Engineer: What surface of the target, ribonuclease Z from Flavicella, does this nanobody cover?

Analyst: A mostly helical face, where phenylalanines and other uncharged residues lie among glutamates. Every structure and binding effect we discuss is computed, and none is measured.

Engineer: The target sequence is: MKYAKKETYTIVTPTETSFSAFFEALTKELETLKKDHLFIDFLNSFSVSIEELEGFSEISATHKEQGFSFVIVAEGIDIDALEDETLSIVPTLGEAEDTLEMDNIERDLLGL

The starting nanobody is: EVQLVESGGGLVQAGGSLRLSCVASGIPISKTPMAWYRQPPGNERDWVATIMGKLPLYADSVKGRFTVSRDNAKNTLYLQMNSLEPEDTATYYCWDILRNIWGQGTLVTVSS

The predicted pose of the binder on its target:
Amino acid sequence: MKYAKKETYTIVTPTETSFSAFFEALTKELETLKKDHLFIDFLNSFSVSIEELEGFSEISATHKEQGFSFVIVAEGIDIDALEDETLSIVPTLGEAEDTLEMDNIERDLLGL
Amino acid sequence: EVQLVESGGGLVQAGGSLRLSCVASGIPISKTPMAWYRQPPGNERDWVATIMGKLPLYADSVKGRFTVSRDNAKNTLYLQMNSLEPEDTATYYCWDILRNIWGQGTLVTVSS
């Protein structure tokens, strides 16, 4: 996997050919990434299933609890099939930036 | 006081089977991503398997031979190892990914 650090967030992009290989690499880097707003960008990689995306539920919840956004960027996802309504999944990087902005506003209103 | 304790290692002939256990105390493991890693003698730790909620992921070298699972009632992670090969000889560790807690390891020796 590779990182693209921006001013206010980090984009994580798979370089692996499978979800399993990418997920293992990501789990080893979670401590390094825990203080970043994260976009997990699948747009130009392998296809991801609903079951694979739901595997992020506890990682996403933990990251958000620390005060940082966690946004999955993927196209063609049937959002209605997800059991976890708290996952942030959007089809473009622009929508991920909008999600981060909305999350920042919400955190400010809650005094976080 | 939070601990992961592996057991079930031992000496087995090639083609044999073993079941490893990782008992968690002081924390529940029912939904959190958990992994098995192994360290062959004189080598670095290699990824074996991860369970994310209900979804198992496997390294290519063990796929079809190993099965990761958990028993929520016993707060225990399992690794069922079948068709063992001498290359599977290692110390096996369980890992609580989000808490970054490792067990002490259990030794598996596969004789030819």

Numbering is sequential along each chain, with no antibody scheme. Where does the binder sit?

Analyst: Its CDR2 covers target F19 and F23, CDR3 lies against target T27, E58 and I59, and framework Y37 and W47 meet target E24. Each mutant is made from, and compared with, the best binder so far, which we call the parent.

Engineer: M52 in CDR2 rests on target F19, F23 and G55, and I97 in CDR3 on target T27. How does M52V+I97M look for binding?

Analyst: Poor; predicted binding deteriorates sharply, and no reliable pose emerges. Short, branched valine may not reach the phenylalanines as methionine does, though either replacement could be responsible.

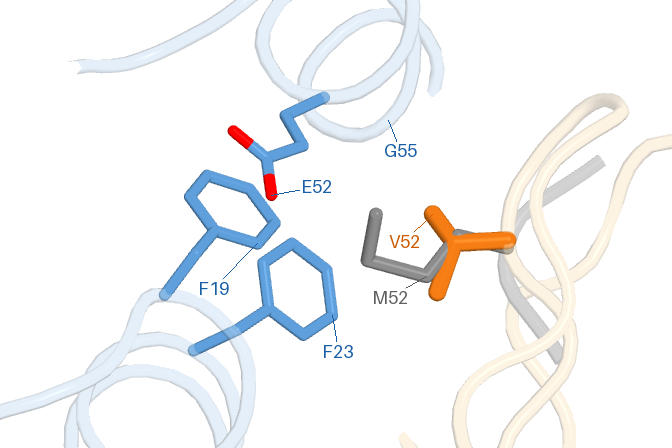
M52V near target F19, F23 and G55, with the old side chain gray, the new one orange and target residues blue. Each close-up shows one of several predicted models, with close polar atoms joined by dashes; the text goes by what most predictions agree on, which may be fewer bonds.

Engineer: T32 in CDR1 grazes target E58, G53 in CDR2 has no steady contact, and I97 meets target T27. Is T32S+G53S+I97V expected to be affinity-enhancing or affinity-reducing?

Analyst: Expected to be enhancing, so this becomes the parent. Both serines brush E58, and V97 keeps T27. Binder P33 gains target F23, and binder L98 gains target T62. Smaller side chains at 32 and 97 may let the loops settle closer, but the credit cannot be divided.

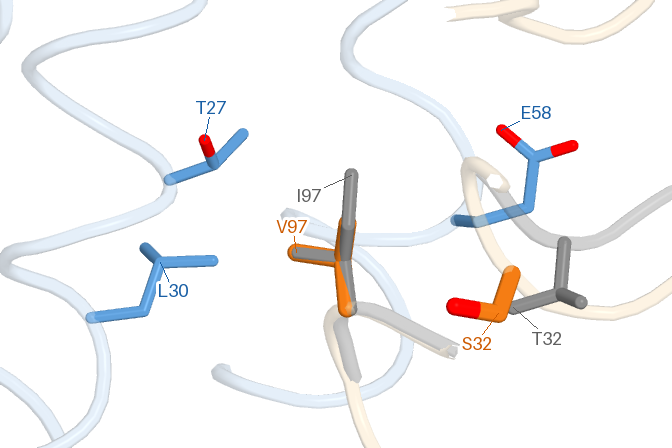
I97V and T32S with target T27, L30 and E58.

Engineer: S32 and S53 both skim target E58, while L55 in CDR2 lies against target E51 and E52. Would S32D+S53G+L55I bind any differently from the parent?

Analyst: Yes, far more weakly in the prediction. D32 and G53 lose E58, and I55 keeps only E51. Binder K31 picks up E58, but P33 leaves target F23. Aspartate may be repelled by this acidic surface, and isoleucine may fit less well.

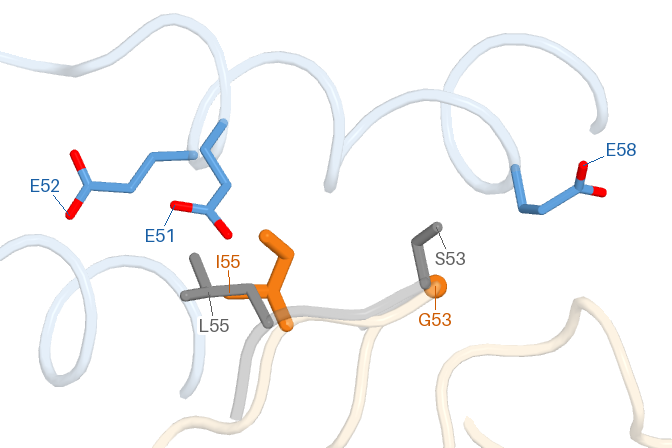
L55I and S53G with target E51, E52 and E58.

Engineer: S32 grazes target E58, and M52 covers target F19, F23 and G55. Does S32Y+M52F retain, exceed or fall short of the parent's binding?

Analyst: It is predicted to fall far short, with no dependable placement. Phenylalanine keeps position 52 hydrophobic, but either new ring could crowd the interface.

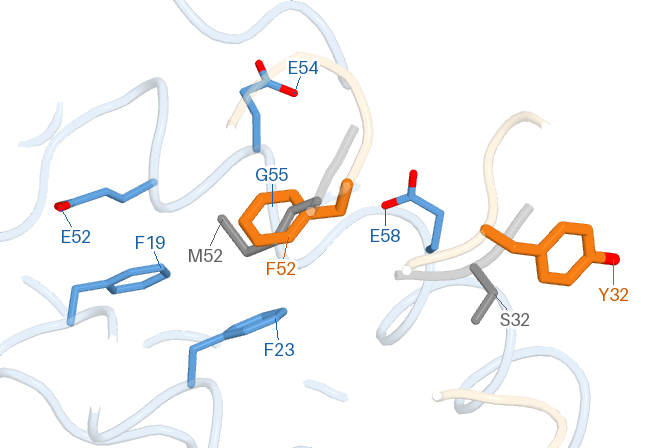
M52F and S32Y with target F19, F23, G55 and E58.

Engineer: S30 in CDR1 just reaches target E58, and P56 in CDR2 has no lasting contact. For binding, is S30K+P56I an improvement or a regression?

Analyst: A predicted improvement, and the new parent. Neither new residue touches the target steadily, but binder K54 forms salt bridges with target E54 and E83. P33 shifts from target F23 and I59 to E58, and M52 loses target F19. Removing proline may let CDR2 rearrange, or the added positive charge may suit the acidic target.

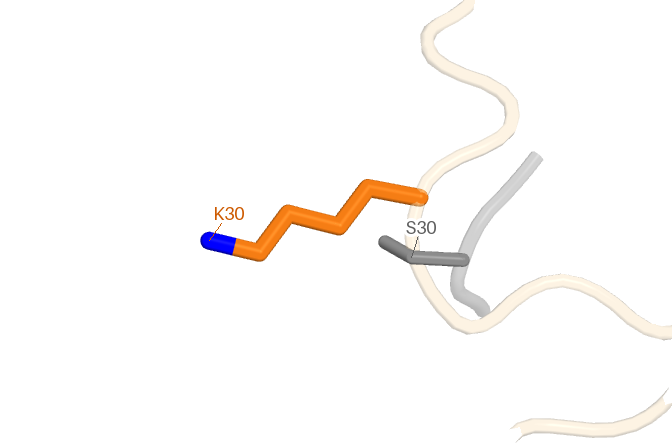
S30K, with no target residue close enough to draw.

Engineer: L57 in CDR2 sits on target F19, S20 and F23, and V97 on target T27. With L57A+V97A, is binding tightened or loosened?

Analyst: Greatly loosened, by the look of the prediction, which finds no convincing pose. Alanines probably leave gaps where hydrophobic side chains covered the target.

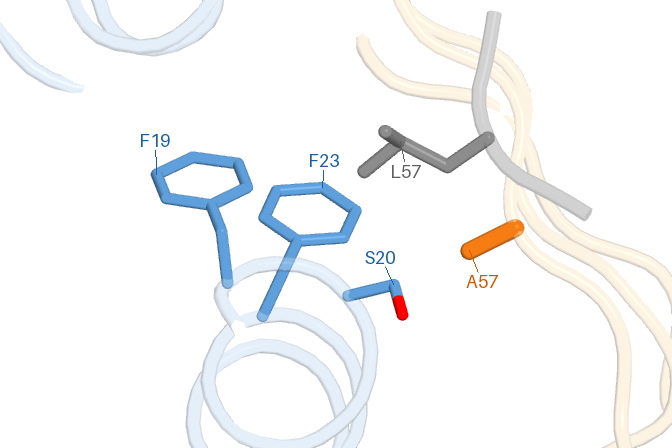
L57A with target F19, S20 and F23.

Engineer: In CDR1, K31 brushes target E58 and P33 rests against it, while M52 contacts target F23. How does K31V+P33K+M52Q look?

Analyst: Poor; computed binding drops steeply, and the pose is uncertain. Polar glutamine may suit F23 less than methionine does, but moving the lysine within CDR1 could also matter.

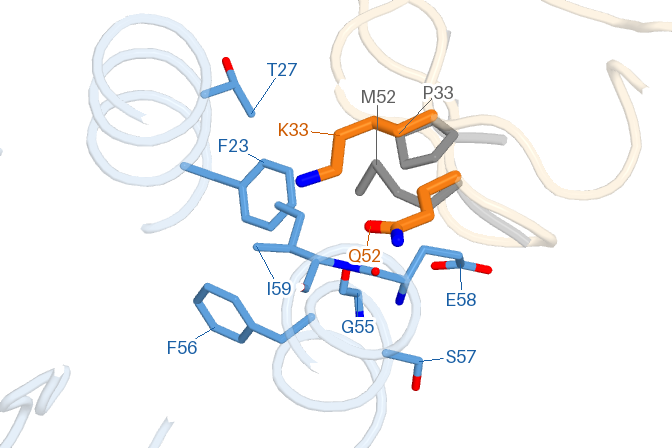
M52Q and P33K laid onto the parent's pose, with target F23, T27, E58 and I59.

Engineer: L55 now lies against target E52 and G55. Is L55I alone expected to enhance or reduce affinity?

Analyst: Expected to reduce it greatly, leaving no trustworthy pose. The isomers are similarly hydrophobic, so shape is the likely cause: isoleucine branches nearer the backbone and may sit badly against the helix. This replacement might also suffice to explain the earlier S32D+S53G+L55I result.

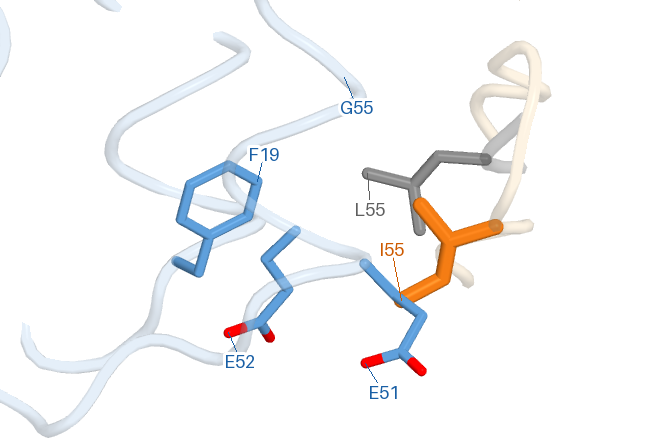
L55I with target F19, E51, E52 and G55.

Engineer: P33 rests against target E58. Would P33V change binding?

Analyst: Yes, it is predicted to bind more strongly, and it becomes the parent. V33 only skims target E58 and I59, and binder K54 loses its salt bridge to target E54, so the contacts do not explain the gain. Replacing proline might relax CDR1.

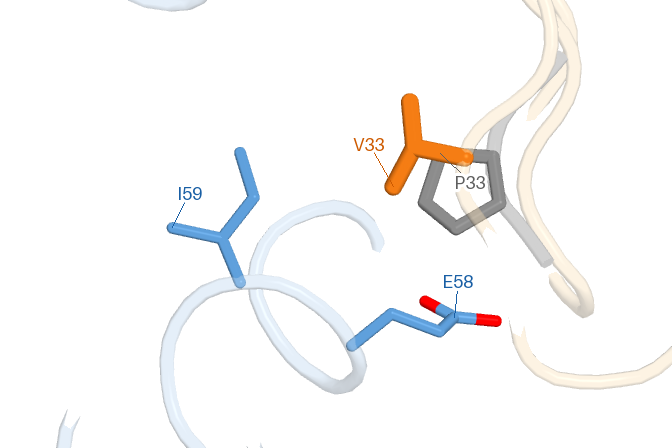
P33V with target E58 and I59.

Engineer: In this parent, S53 hydrogen-bonds to target E58 through both backbone and side chain, and V97 meets target T27. Does S53G+V97W retain, exceed or fall short of its binding?

Analyst: It falls far short in the prediction, with no settled pose. Glycine gives up the hydroxyl that binds E58, and tryptophan may be too large beside T27.

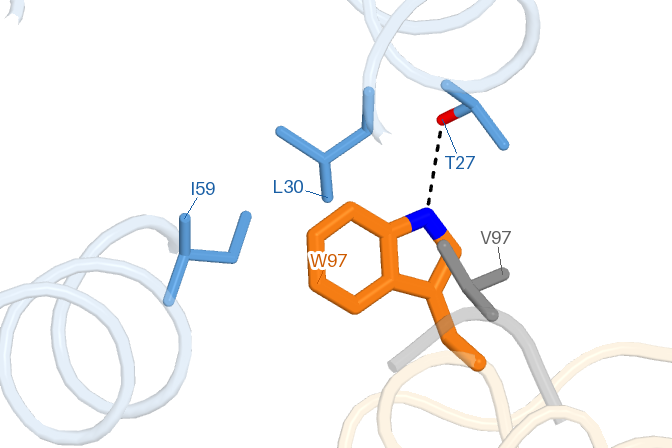
V97W with target T27, L30 and I59.

Engineer: L55 now spans target F19, E51, E52 and G55, while L57 covers target F19, S20 and F23. Is L55S+L57I an improvement or a regression?

Analyst: A large predicted regression, without a credible pose. Serine offers little hydrophobic surface, and isoleucine alters the branching at 57, so either could spoil the fit around F19.

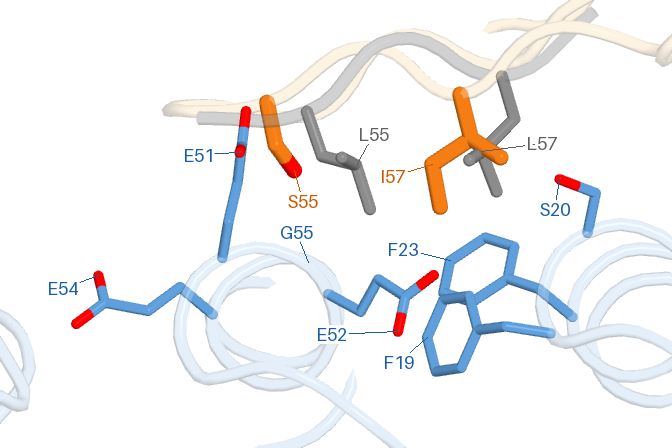
L57I and L55S with target F19, F23, E52 and G55.

Engineer: L57 covers target F19, S20 and F23, while its CDR2 neighbor Y58 has no steady contact. With L57G+Y58K, is binding tightened or loosened?

Analyst: Much loosened, as modelled, and the binder cannot be placed reliably. Glycine removes the side chain over the phenylalanines and makes the backbone more flexible, so it seems the likelier cause.

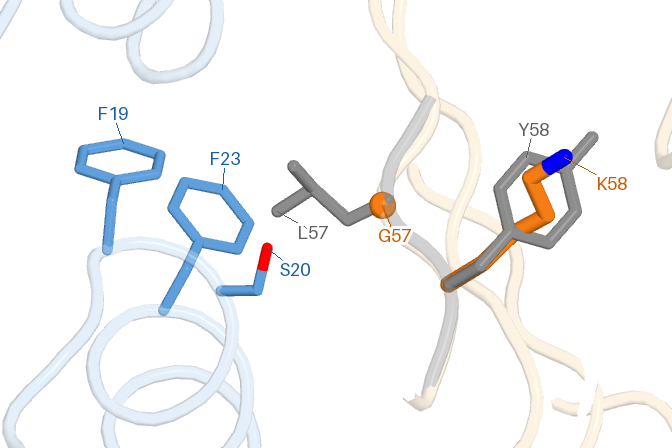
L57G and Y58K laid onto the parent's pose, with target F19, S20 and F23.

Engineer: L98 in CDR3 leans on target E58 and I59. How does L98H look?

Analyst: Poor; predicted binding deteriorates badly. Yet H98 keeps both neighbors, reaches target T62, and hydrogen-bonds to E58 and the I59 backbone. Binder V33 presses on E58 and the K54 bridge to target E54 returns, though Y37 packs less against target E24. The new bonds may not repay the cost of burying a polar ring where leucine sat.

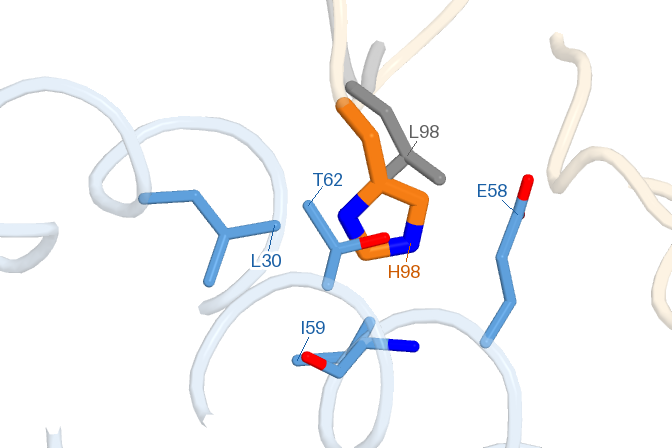
L98H with target E58, I59 and T62.

Engineer: S32 grazes target E58, and binder Y58 makes no regular contact. Is S32R+Y58N expected to enhance or reduce affinity?

Analyst: Expected to reduce it greatly. R32 forms a salt bridge with target E58, while N58 stays clear. Binder V33 gains a backbone hydrogen bond to E58, and V33 and T50 reach target F23. However, S53 loses its bonds to E58, and K54 no longer packs on target E54. Arginine may be displacing a better partner for E58.

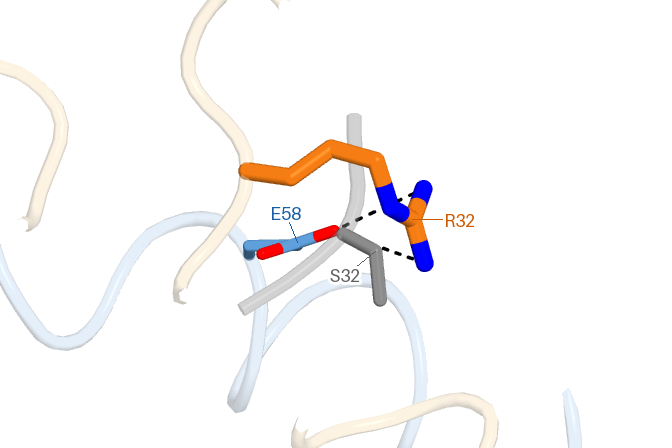
S32R with target E58.

Engineer: S53 bonds to target E58, Y58 has no stable partner, and W95 in CDR3 lies over target T27 and K28. Would S53Y+Y58T+W95K bind any differently?

Analyst: Yes, it is predicted to bind much more weakly, in no clear pose. Tyrosine probably cannot reproduce serine's short reach to E58, and lysine swaps a broad ring for a positive charge near K28.

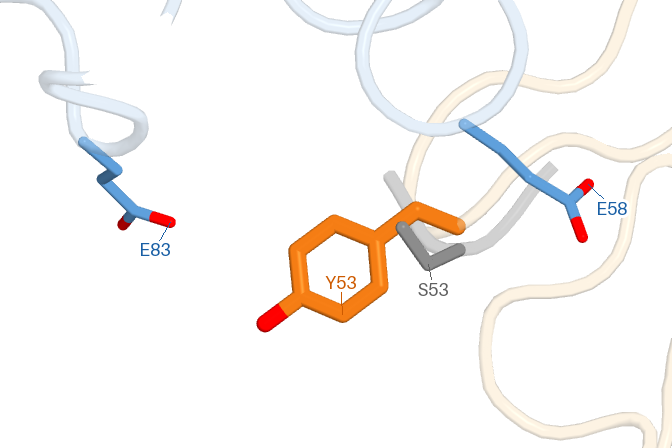
S53Y with target E58 and E83.

Engineer: L57 sits on target F19, S20 and F23, Y58 lacks steady contact, and W95 covers target T27 and K28. Does L57Y+Y58V+W95F retain, exceed or fall short of the parent's binding?

Analyst: It falls far short as computed, and its placement is unreliable. Tyrosine may overfill the space at 57, while phenylalanine covers less than tryptophan at 95.

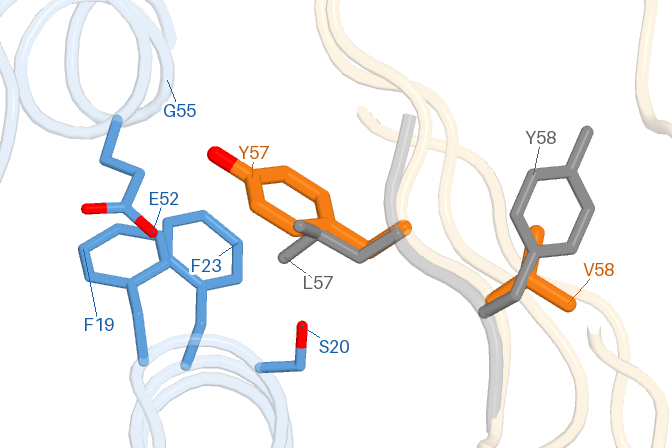
L57Y and Y58V laid onto the parent's pose, with target F19, S20 and F23.

Engineer: Y58 has no steady target contact. Is Y58L alone an improvement or a regression?

Analyst: Neither; it is predicted to perform on par, so the parent stays. L58 also stays clear, though binder M52 gains target E58. The tyrosine seems dispensable, which points toward the accompanying replacements in the earlier Y58 mutants without clearing every residue tried here.

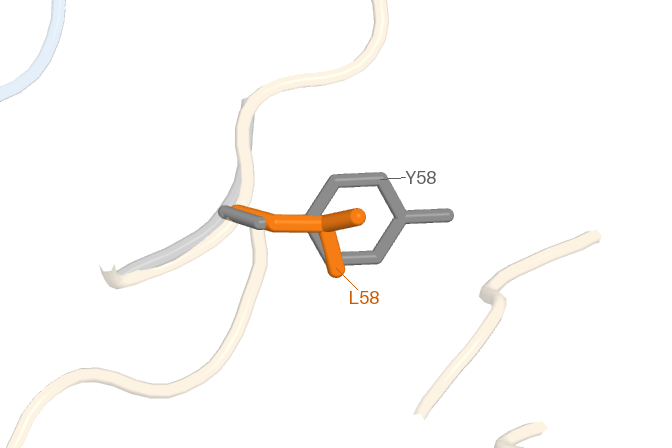
Y58L, with no target residue close enough to draw.

Engineer: S53 bonds to target E58, L55 spans target F19, E51, E52 and G55, and L98 meets target E58 and I59. With S53Y+L55R+L98S, is binding tightened or loosened?

Analyst: Greatly loosened, going by the prediction, with no secure pose. Nearby glutamates might attract arginine, but losing both leucines and the serine probably costs more.

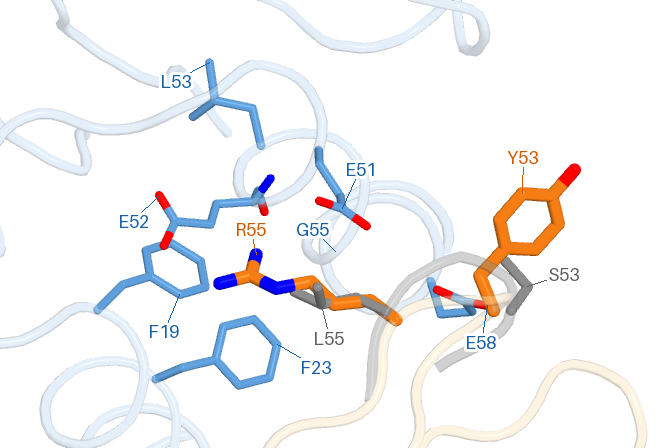
L55R and S53Y laid onto the parent's pose, with target F19, E51, E52 and E58.

Engineer: M52 contacts target F23, L55 spans target F19, E51, E52 and G55, and L98 meets target E58 and I59. How does M52N+L55K+L98R look?

Analyst: Poor; modelled binding falls sharply, and no convincing pose appears. All three replacements trade hydrophobic side chains for polar or charged ones, and attraction to the glutamates apparently cannot make up for that.

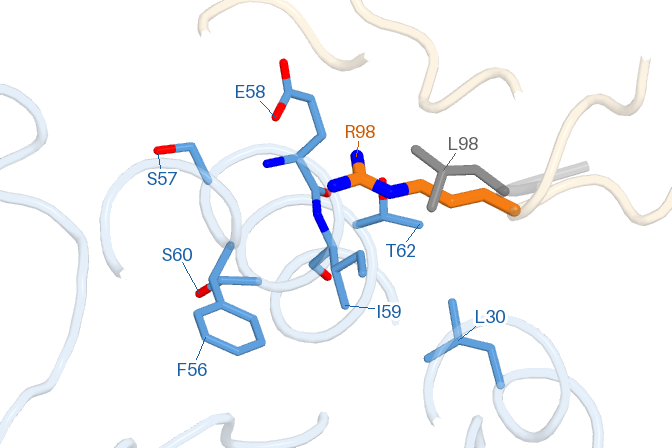
L98R laid onto the parent's pose, with target E58, I59 and T62.

Engineer: Which design comes out best overall?

Analyst: The one carrying S30K+T32S+P33V+G53S+P56I+I97V. It is predicted to bind far better than the start, with a confidently modelled interface.

Its sequence is: EVQLVESGGGLVQAGGSLRLSCVASGIPIKKSVMAWYRQPPGNERDWVATIMSKLILYADSVKGRFTVSRDNAKNTLYLQMNSLEPEDTATYYCWDVLRNIWGQGTLVTVSS

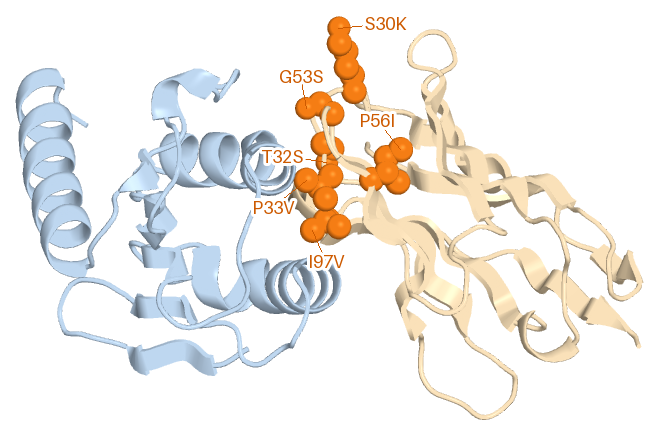
The whole final complex, with the target pale blue, the binder pale orange and side chains that differ from the start as orange spheres.

Engineer: What does this target want from a binder?

Analyst: The predictions favor closely fitting hydrophobic side chains: M52, L55 and L57 around target F19 and F23, W95 and V97 at target T27, and L98 against target I59. The leucines at 55 and 98 have the most direct support, since even L55I or L98H alone is costly. The others rest on combined replacements.

Around them, the favored design has small S53 bonding to target E58, K54 pairing with target E83, and framework Y37 and W47 against target E24, with N100 reaching target E31. Valine is preferred to proline at binder position 33, and position 58 accepts leucine as well as tyrosine.

The predictions argue against shrinking the hydrophobic contacts to alanine or glycine, crowding in new aromatic rings, or trading leucines for charges just because glutamates are near. On this surface, an added hydrogen bond or salt bridge seems a poor exchange for disturbing a good fit.